The target is N-acetylmuramoyl-L-alanine amidase, an enzyme that cleaves bacterial cell walls, and the starting design is a 66-residue minibinder. All structures and binding outcomes here are computed predictions, not measurements.

Target sequence: MRNINEIIIHCSATREGQDISVDTIREWHVDGRGWSDIGYHFYIELDGSIKKGRDIDKTGAHCKGHNRNSVGICYCGGVESDGKTPKDTRTPIQKESLIHVLKTLKAMYPEAIIYSHNEFANKACPSFDATGEYKNL

Starting design: MKKAKMIISPEFHKVLLETLGLDLEKKGSVKKSKDGKRYYFKTEDFYVYVRRFKSGKWLFRLRRRN

Structure prediction before any mutation:
Amino acid sequence: MRNINEIIIHCSATREGQDISVDTIREWHVDGRGWSDIGYHFYIELDGSIKKGRDIDKTGAHCKGHNRNSVGICYCGGVESDGKTPKDTRTPIQKESLIHVLKTLKAMYPEAIIYSHNEFANKACPSFDATGEYKNL
Amino acid sequence: MKKAKMIISPEFHKVLLETLGLDLEKKGSVKKSKDGKRYYFKTEDFYVYVRRFKSGKWLFRLRRRN
């Protein structure tokens, strides 16, 4: 398996309350962008369901320059109902699911550091300070 | 650390098994206990022990092979 030293948090950059399934994200990445698979390793749906993305032993496609040694986790949301204003749209259940996945990954990869996508990209993603929020996880 | 012990929700245990490439029902890939409640796997990087609790939660223990 790959050596994992980063866990990177993303949002789908979709409207608050819009239910975008992991299958829709996979379609956008595979059919829309021509990728081999969904770029994230885990996806947190609007209802808090934790879904598998790309196999964890495969290099992701979620953060340029940071894919080889990272796990990418995406939650559904991250934009206001206007479709453009960044917002932390995580529901309480999505927050619980994120923590559950992150604690599991930290147990598997205790030296991995959790980062917001925007630590490495000029974006608002994931529309909250994941680096700060999960610093002591 | 070389060992990890995790209590996993009923929903997430399936995702975690799939992510690790593990299948509780695939003969030859898993060793089951006599009572059928404990499962032992060996992957490239981990020894994996899995057990279902009465609550419906799951225990995962992973130990690095390296």
């Amino acid at each position: 398996m790959r050596n994992i030293n980063e866990i990177i948090i993303h949002c789908s950059a979709t409207r608050e309350g819009q239910d975008i399934s992991v299958d829709t994200i996979r379609e956008w990445h595979v059919d829309g962008r021509g990728w081999s698979d969904i770029g994230y390793h885990f996806y947190i749906e609007l209802d808090g369901s934790i879904k598998k993305g790309r196999d964890i032993d495969k290099t992701g496609a979620h953060c340029k320059g940071h894919n080889r040694n990272s796990v990418g986790i995406c939650y559904c949301g991250g934009v206001e109902s206007d479709g453009k204003t960044p917002k932390d749209t995580r529901t309480p259940i999505q927050k619980e699911s994120l923590i559950h996945v992150l604690k599991t990954l930290k147990a598997m990869y205790p030296e991995a550091i959790i980062y917001s996508h925007n630590e490495f990209a000029n974006k608002a993603c994931p529309s909250f300070d994941a680096t700060g929020e999960y610093k002591n996880l | 650390m070389k060992k990890a012990k995790m209590i996993i929700s009923p929903e997430f245990h399936k995702v975690l098994l799939e992510t690790l490439g593990l299948d509780l029902e695939k003969k030859g890939s898993v060793k089951k206990s006599k009572d059928g409640k404990r499962y032992y796997f060996k992957t490239e990087d981990f020894y994996v022990y899995v057990r279902r609790f009465k609550s419906g939660k799951w225990l995962f223990r992973l130990r690095r092979r390296n």

The binder's first helix lies across the target's strand residues F42, S49, I50 and K52 and helical residues H100, V101, T104 and M108. Its first strand meets the target's T104 and A107, while binder D45 and F46 touch the target's M1. Each candidate carries one or more replacements in the binder and is compared with the parent, the best design so far.

## Candidate 1: L20F

Problem: Binder L20, in the first helix, rests against the target's M108. What happens with phenylalanine there?

Solution: The candidate is inferior by the score, and no reliable pose emerges. A rigid ring may fit beside M108 less easily than leucine.

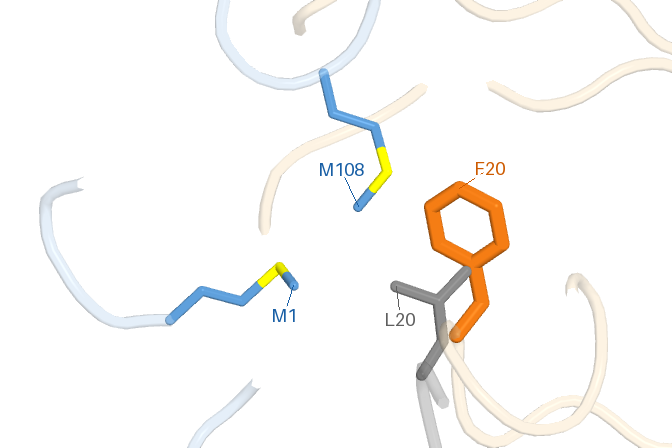
L20F is shown near target M1 and M108, with the old side chain gray, the new one orange and target residues blue. The close-ups each come from a single predicted structure, whose polar contacts are dashed; only those that persist from model to model count as bonds in the text.

## Candidate 2: E11L

Problem: Binder E11, early in that helix, touches target S49 and hydrogen-bonds to the backbone of I50. How does leucine compare?

Solution: By the score it is inferior, and the binder's placement is uncertain. Leucine's side chain cannot hydrogen-bond, so it probably suits this exposed backbone poorly.

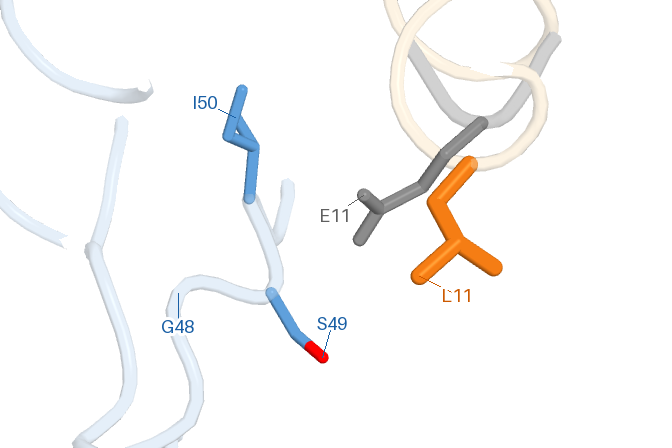
E11L is shown with target G48, S49 and I50.

## Candidate 3: V15F

Problem: Binder V15, mid-helix, contacts target F42 and K52. What does an aromatic replacement do?

Solution: It gives a design inferior by the score, with no dependable pose. The ring may be too large for the space valine fills.

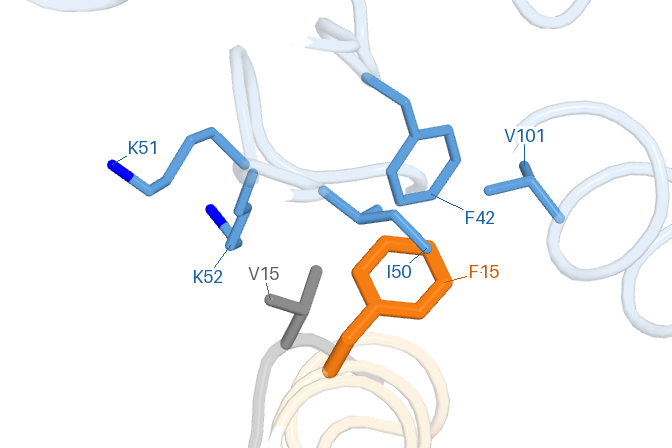
V15F is shown with target F42, I50, K51, K52 and V101.

## Candidate 4: E11N

Problem: Binder E11 still meets target S49 and the I50 backbone. How does the shorter, neutral asparagine fare?

Solution: This candidate is superior by the score and becomes the parent. N11 only grazes I50, so the contacts do not explain the gain. A small amide may sit more comfortably here than a charged group.

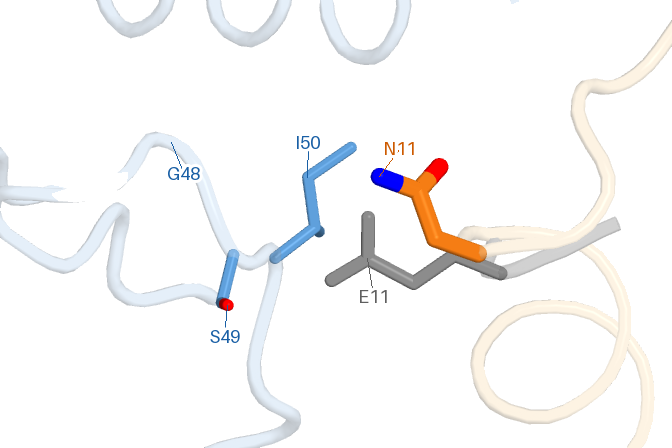
E11N is shown with target G48, S49 and I50.

## Candidate 5: K2R and F12A

Problem: Binder K2, in a loop, has no lasting target contact, while helical F12 presses on target I50, H100, V101 and T104. What follows from K2R and F12A together?

Solution: The pair is superior by the score, and both are carried forward. R2 reaches target K106, A107 and P110 and hydrogen-bonds to the L137 backbone, while A12 just brushes I50 and H100.

The binder also shifts. Its A4 moves from target A107 to K103, and its M6 from T104 and A107 to H100 and K103. Removing the ring may let the helix settle differently, or arginine may add an anchor; neither replacement can be credited alone.

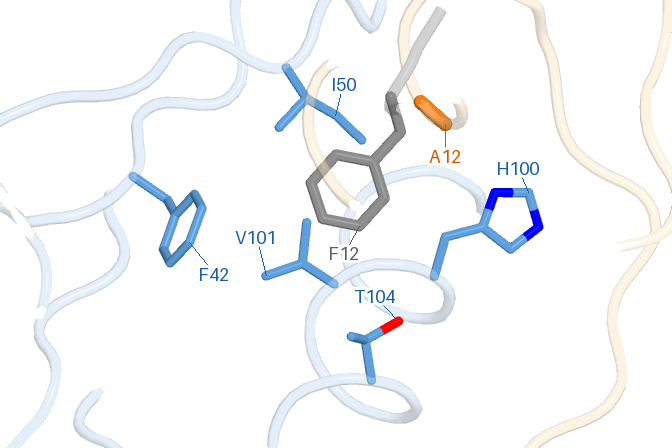
F12A is shown with target F42, I50, H100, V101 and T104.

## Candidate 6: F46Q

Problem: Binder F46, on the third strand, now lies against target M108. What is the effect of glutamine?

Solution: The result is far inferior by the score and lacks a trustworthy pose. A polar amide is probably a poor substitute for a ring against methionine.

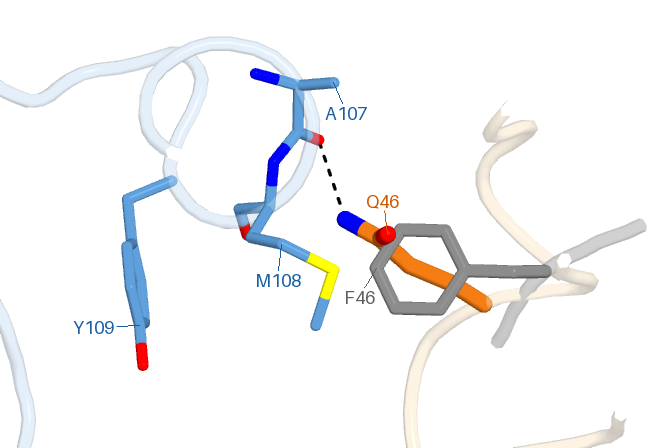
F46Q is shown with target A107, M108 and Y109.

## Candidate 7: G28E and E44K

Problem: Binder G28 and E44 sit in loops, neither in regular contact with the target. How do G28E and E44K fare together?

Solution: By the score they are far inferior, with no settled placement. The contacts offer no explanation. Losing glycine's flexibility or rearranging charges could disturb the binder, but the two effects cannot be separated.

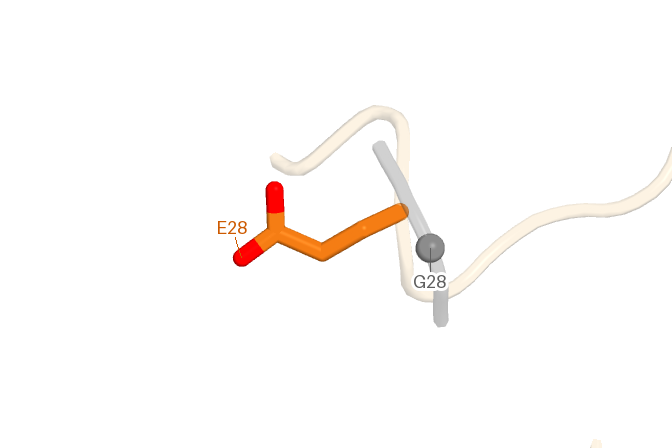
G28E is shown, with no target residue close enough to draw.

## Candidate 8: N11Y

Problem: In this parent, binder N11 hydrogen-bonds to the target's I50 backbone. What does tyrosine do in its place?

Solution: Tyrosine is far inferior by the score, leaving the pose in doubt. Its hydroxyl can hydrogen-bond, but the long ring probably carries it beyond the spot asparagine reaches.

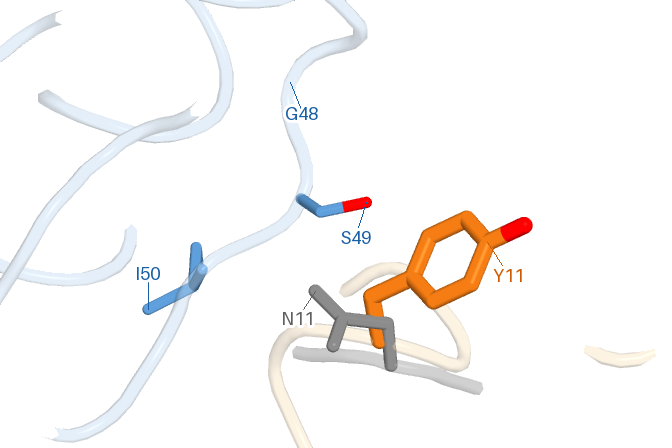
N11Y is shown with target G48, S49 and I50.

## Candidate 9: V15F

Problem: Binder V15 now contacts target F42 and I50. How does phenylalanine fare in this setting?

Solution: The candidate is far inferior by the score and cannot be placed reliably. Two losses on different parents suggest that room here is limited.

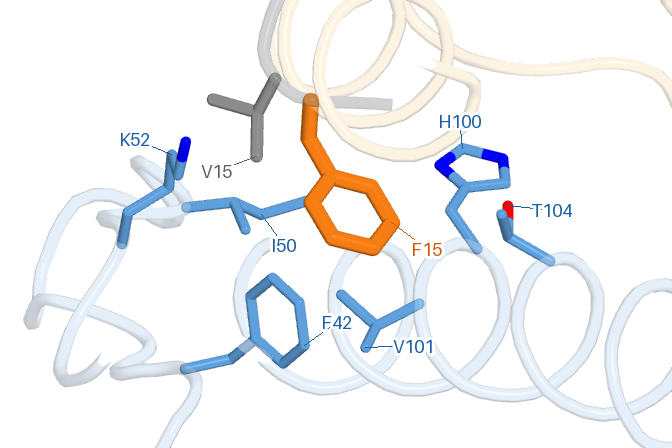
V15F is shown with target F42, I50, K52, H100, V101 and T104.

## Candidate 10: I8T

Problem: Binder I8, on the first strand, leans on target H100. What happens with threonine, also branched but smaller and polar?

Solution: The score marks it far inferior, and no convincing pose appears. Isoleucine's larger nonpolar surface probably helps cover the histidine ring.

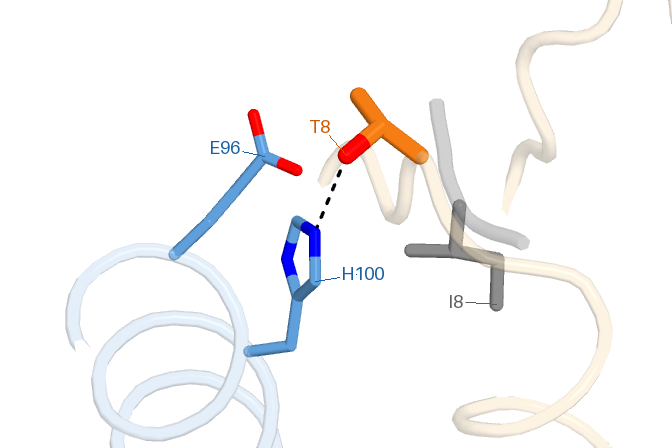
I8T is shown with target E96 and H100.

## Candidate 11: L16K

Problem: Binder L16, in the first helix, sits against target T104. How does lysine compare?

Solution: Lysine is far inferior by the score, and the arrangement is uncertain. It likely brings a charge into a sheltered part of the interface.

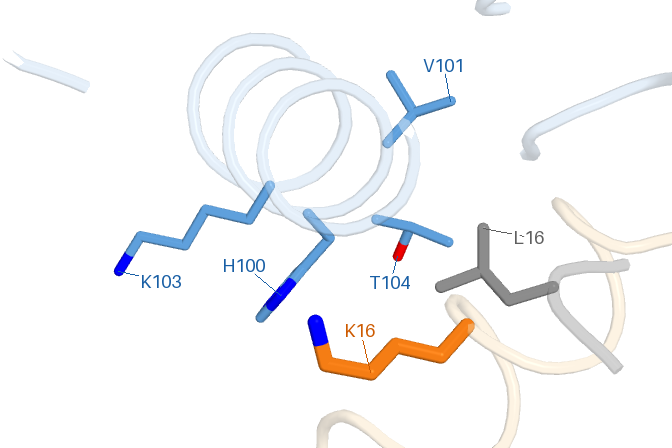
L16K is shown with target H100, V101, K103 and T104.

## Candidate 12: L16Q

Problem: Binder L16 remains against target T104. What about glutamine, polar but uncharged?

Solution: This too is far inferior by the score, without a credible pose. Charge alone cannot explain both losses, so the position appears to need a hydrophobic side chain.

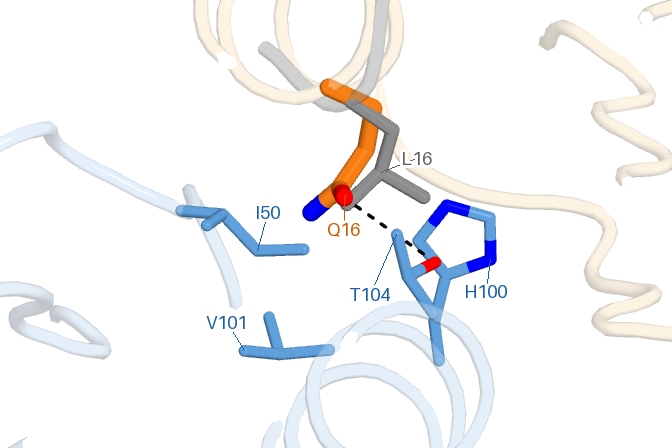
L16Q is shown with target I50, H100, V101 and T104.

## Candidate 13: A4L

Problem: Binder A4, on the first strand, touches target K103. What does the larger leucine do?

Solution: Superior by the score, this candidate becomes the parent. L4 keeps the K103 contact, while binder R64 stops resting on target A107. Leucine may cover more of lysine's hydrocarbon stem than alanine can.

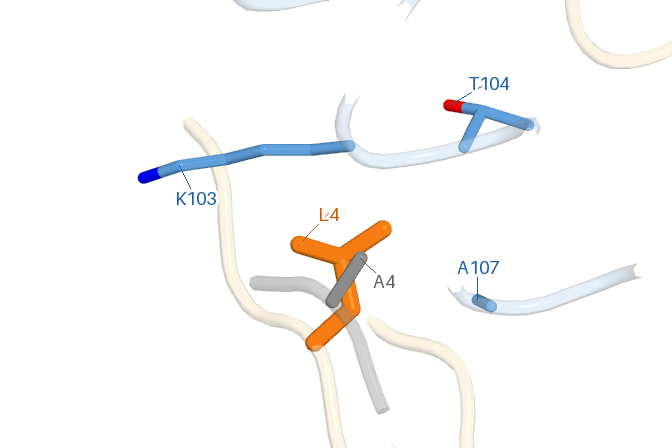
A4L is shown with target K103, T104 and A107.

## Candidate 14: N11L

Problem: Binder N11 both touches target I50 and hydrogen-bonds to its backbone. How does similarly sized leucine fare?

Solution: By the score, leucine is far inferior. L11 holds no lasting target contact, and binder R64 loses its hydrogen bond to the target's M108 backbone, although binder E18 gains contact with K52. As with E11L, the missing polar group is the likely cause.

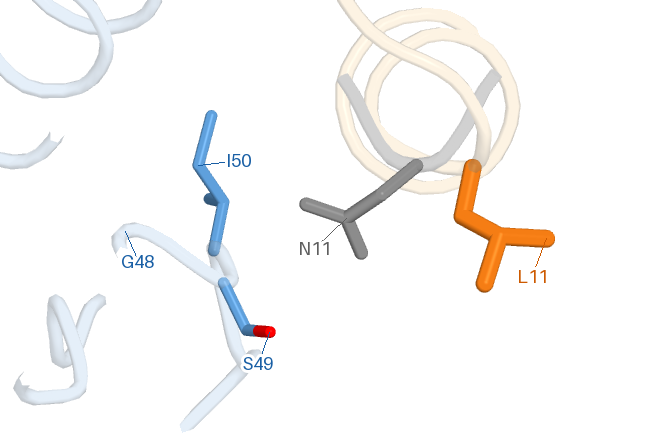
N11L is shown with target G48, S49 and I50.

## Candidate 15: A12F and F46L

Problem: Binder A12 skims target I50 and H100, and binder F46 covers A107 and M108. What comes of combining A12F with F46L?

Solution: The combination is far inferior by the score. F12 rests on I50 and H100, while L46 keeps A107 but loses M108. Binder N11 loses its hydrogen bond to I50, M6 its contact with K103, and L16 its contact with H100. The restored ring may displace the helix, or leucine may fall short of M108; either or both could be responsible.

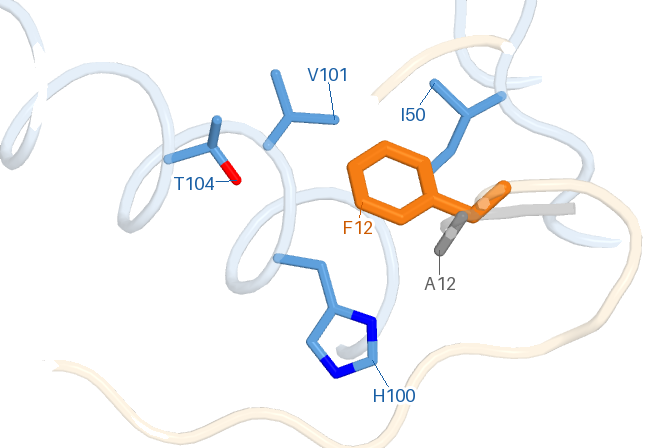
A12F is shown with target I50, H100, V101 and T104.

## Candidate 16: T19I

Problem: Binder T19, late in the first helix, contacts target F42 and M108. What does nonpolar isoleucine change?

Solution: The two are about level by the score, so the parent stays. I19 meets target F42, T104 and L105, and binder A12 gains contact with I50. Binder E18 touches K52 but nears the like-charged D55. Binder N11 and R64 lose their hydrogen bonds to the I50 and M108 backbones, and R64 leaves P110. The gains and losses plausibly cancel.

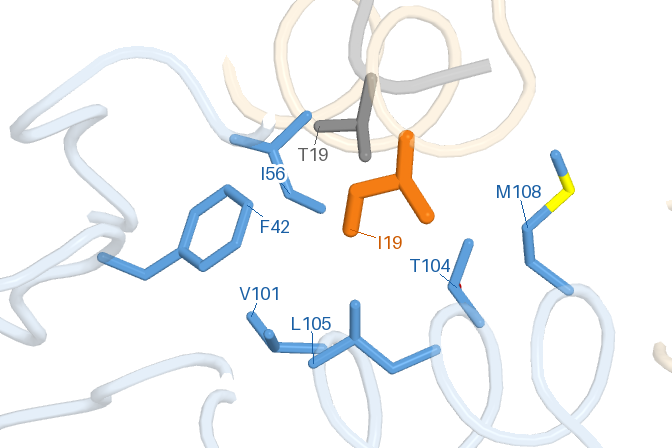
T19I is shown with target F42, I56, V101, T104, L105 and M108.

## What the target favors

The best design is candidate 13, carrying K2R, A4L, E11N and F12A. It is far superior to the start by the score, and its interface is predicted with confidence.

Final design: MRKLKMIISPNAHKVLLETLGLDLEKKGSVKKSKDGKRYYFKTEDFYVYVRRFKSGKWLFRLRRRN

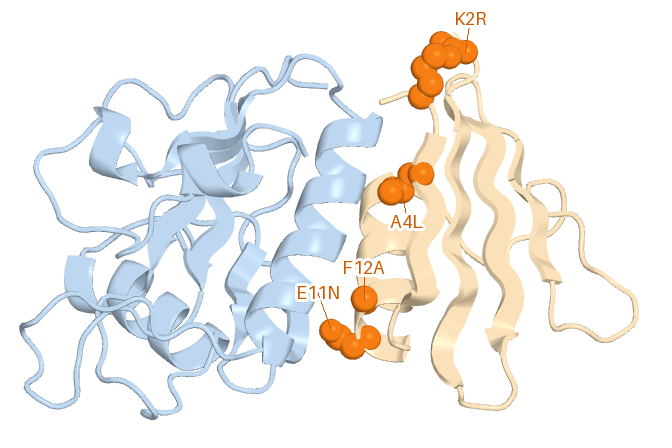
The final complex is shown with the target pale blue, the binder pale orange and side chains that differ from the start as orange spheres.

The predictions favor a mostly hydrophobic binder face. In its helix, V15 meets target F42 and I50, L16 meets H100, V101 and T104, and L20 meets T104 and M108. Position 19, beside target F42, accepts threonine or isoleucine. On the binder's strands, nonpolar L4, M6 and I8 cover target H100 and K103, F46 covers A107 and M108, and L62 adds contact with A107.

Polar binder groups meet the target's backbone at the edges: N11 at I50, and R64 at A107 and M108. Asparagine is the best of the side chains tried at 11. Alanine at 12 is favored only in company with R2, which has no steady contact in the final model.

The predictions disfavor phenylalanine at binder positions 15 and 20, leucine or tyrosine at 11, and the polar replacements tried at 8, 16 and 46. They also disfavor A12F with F46L, and G28E with E44K, even though the latter loops make no steady contact with the target.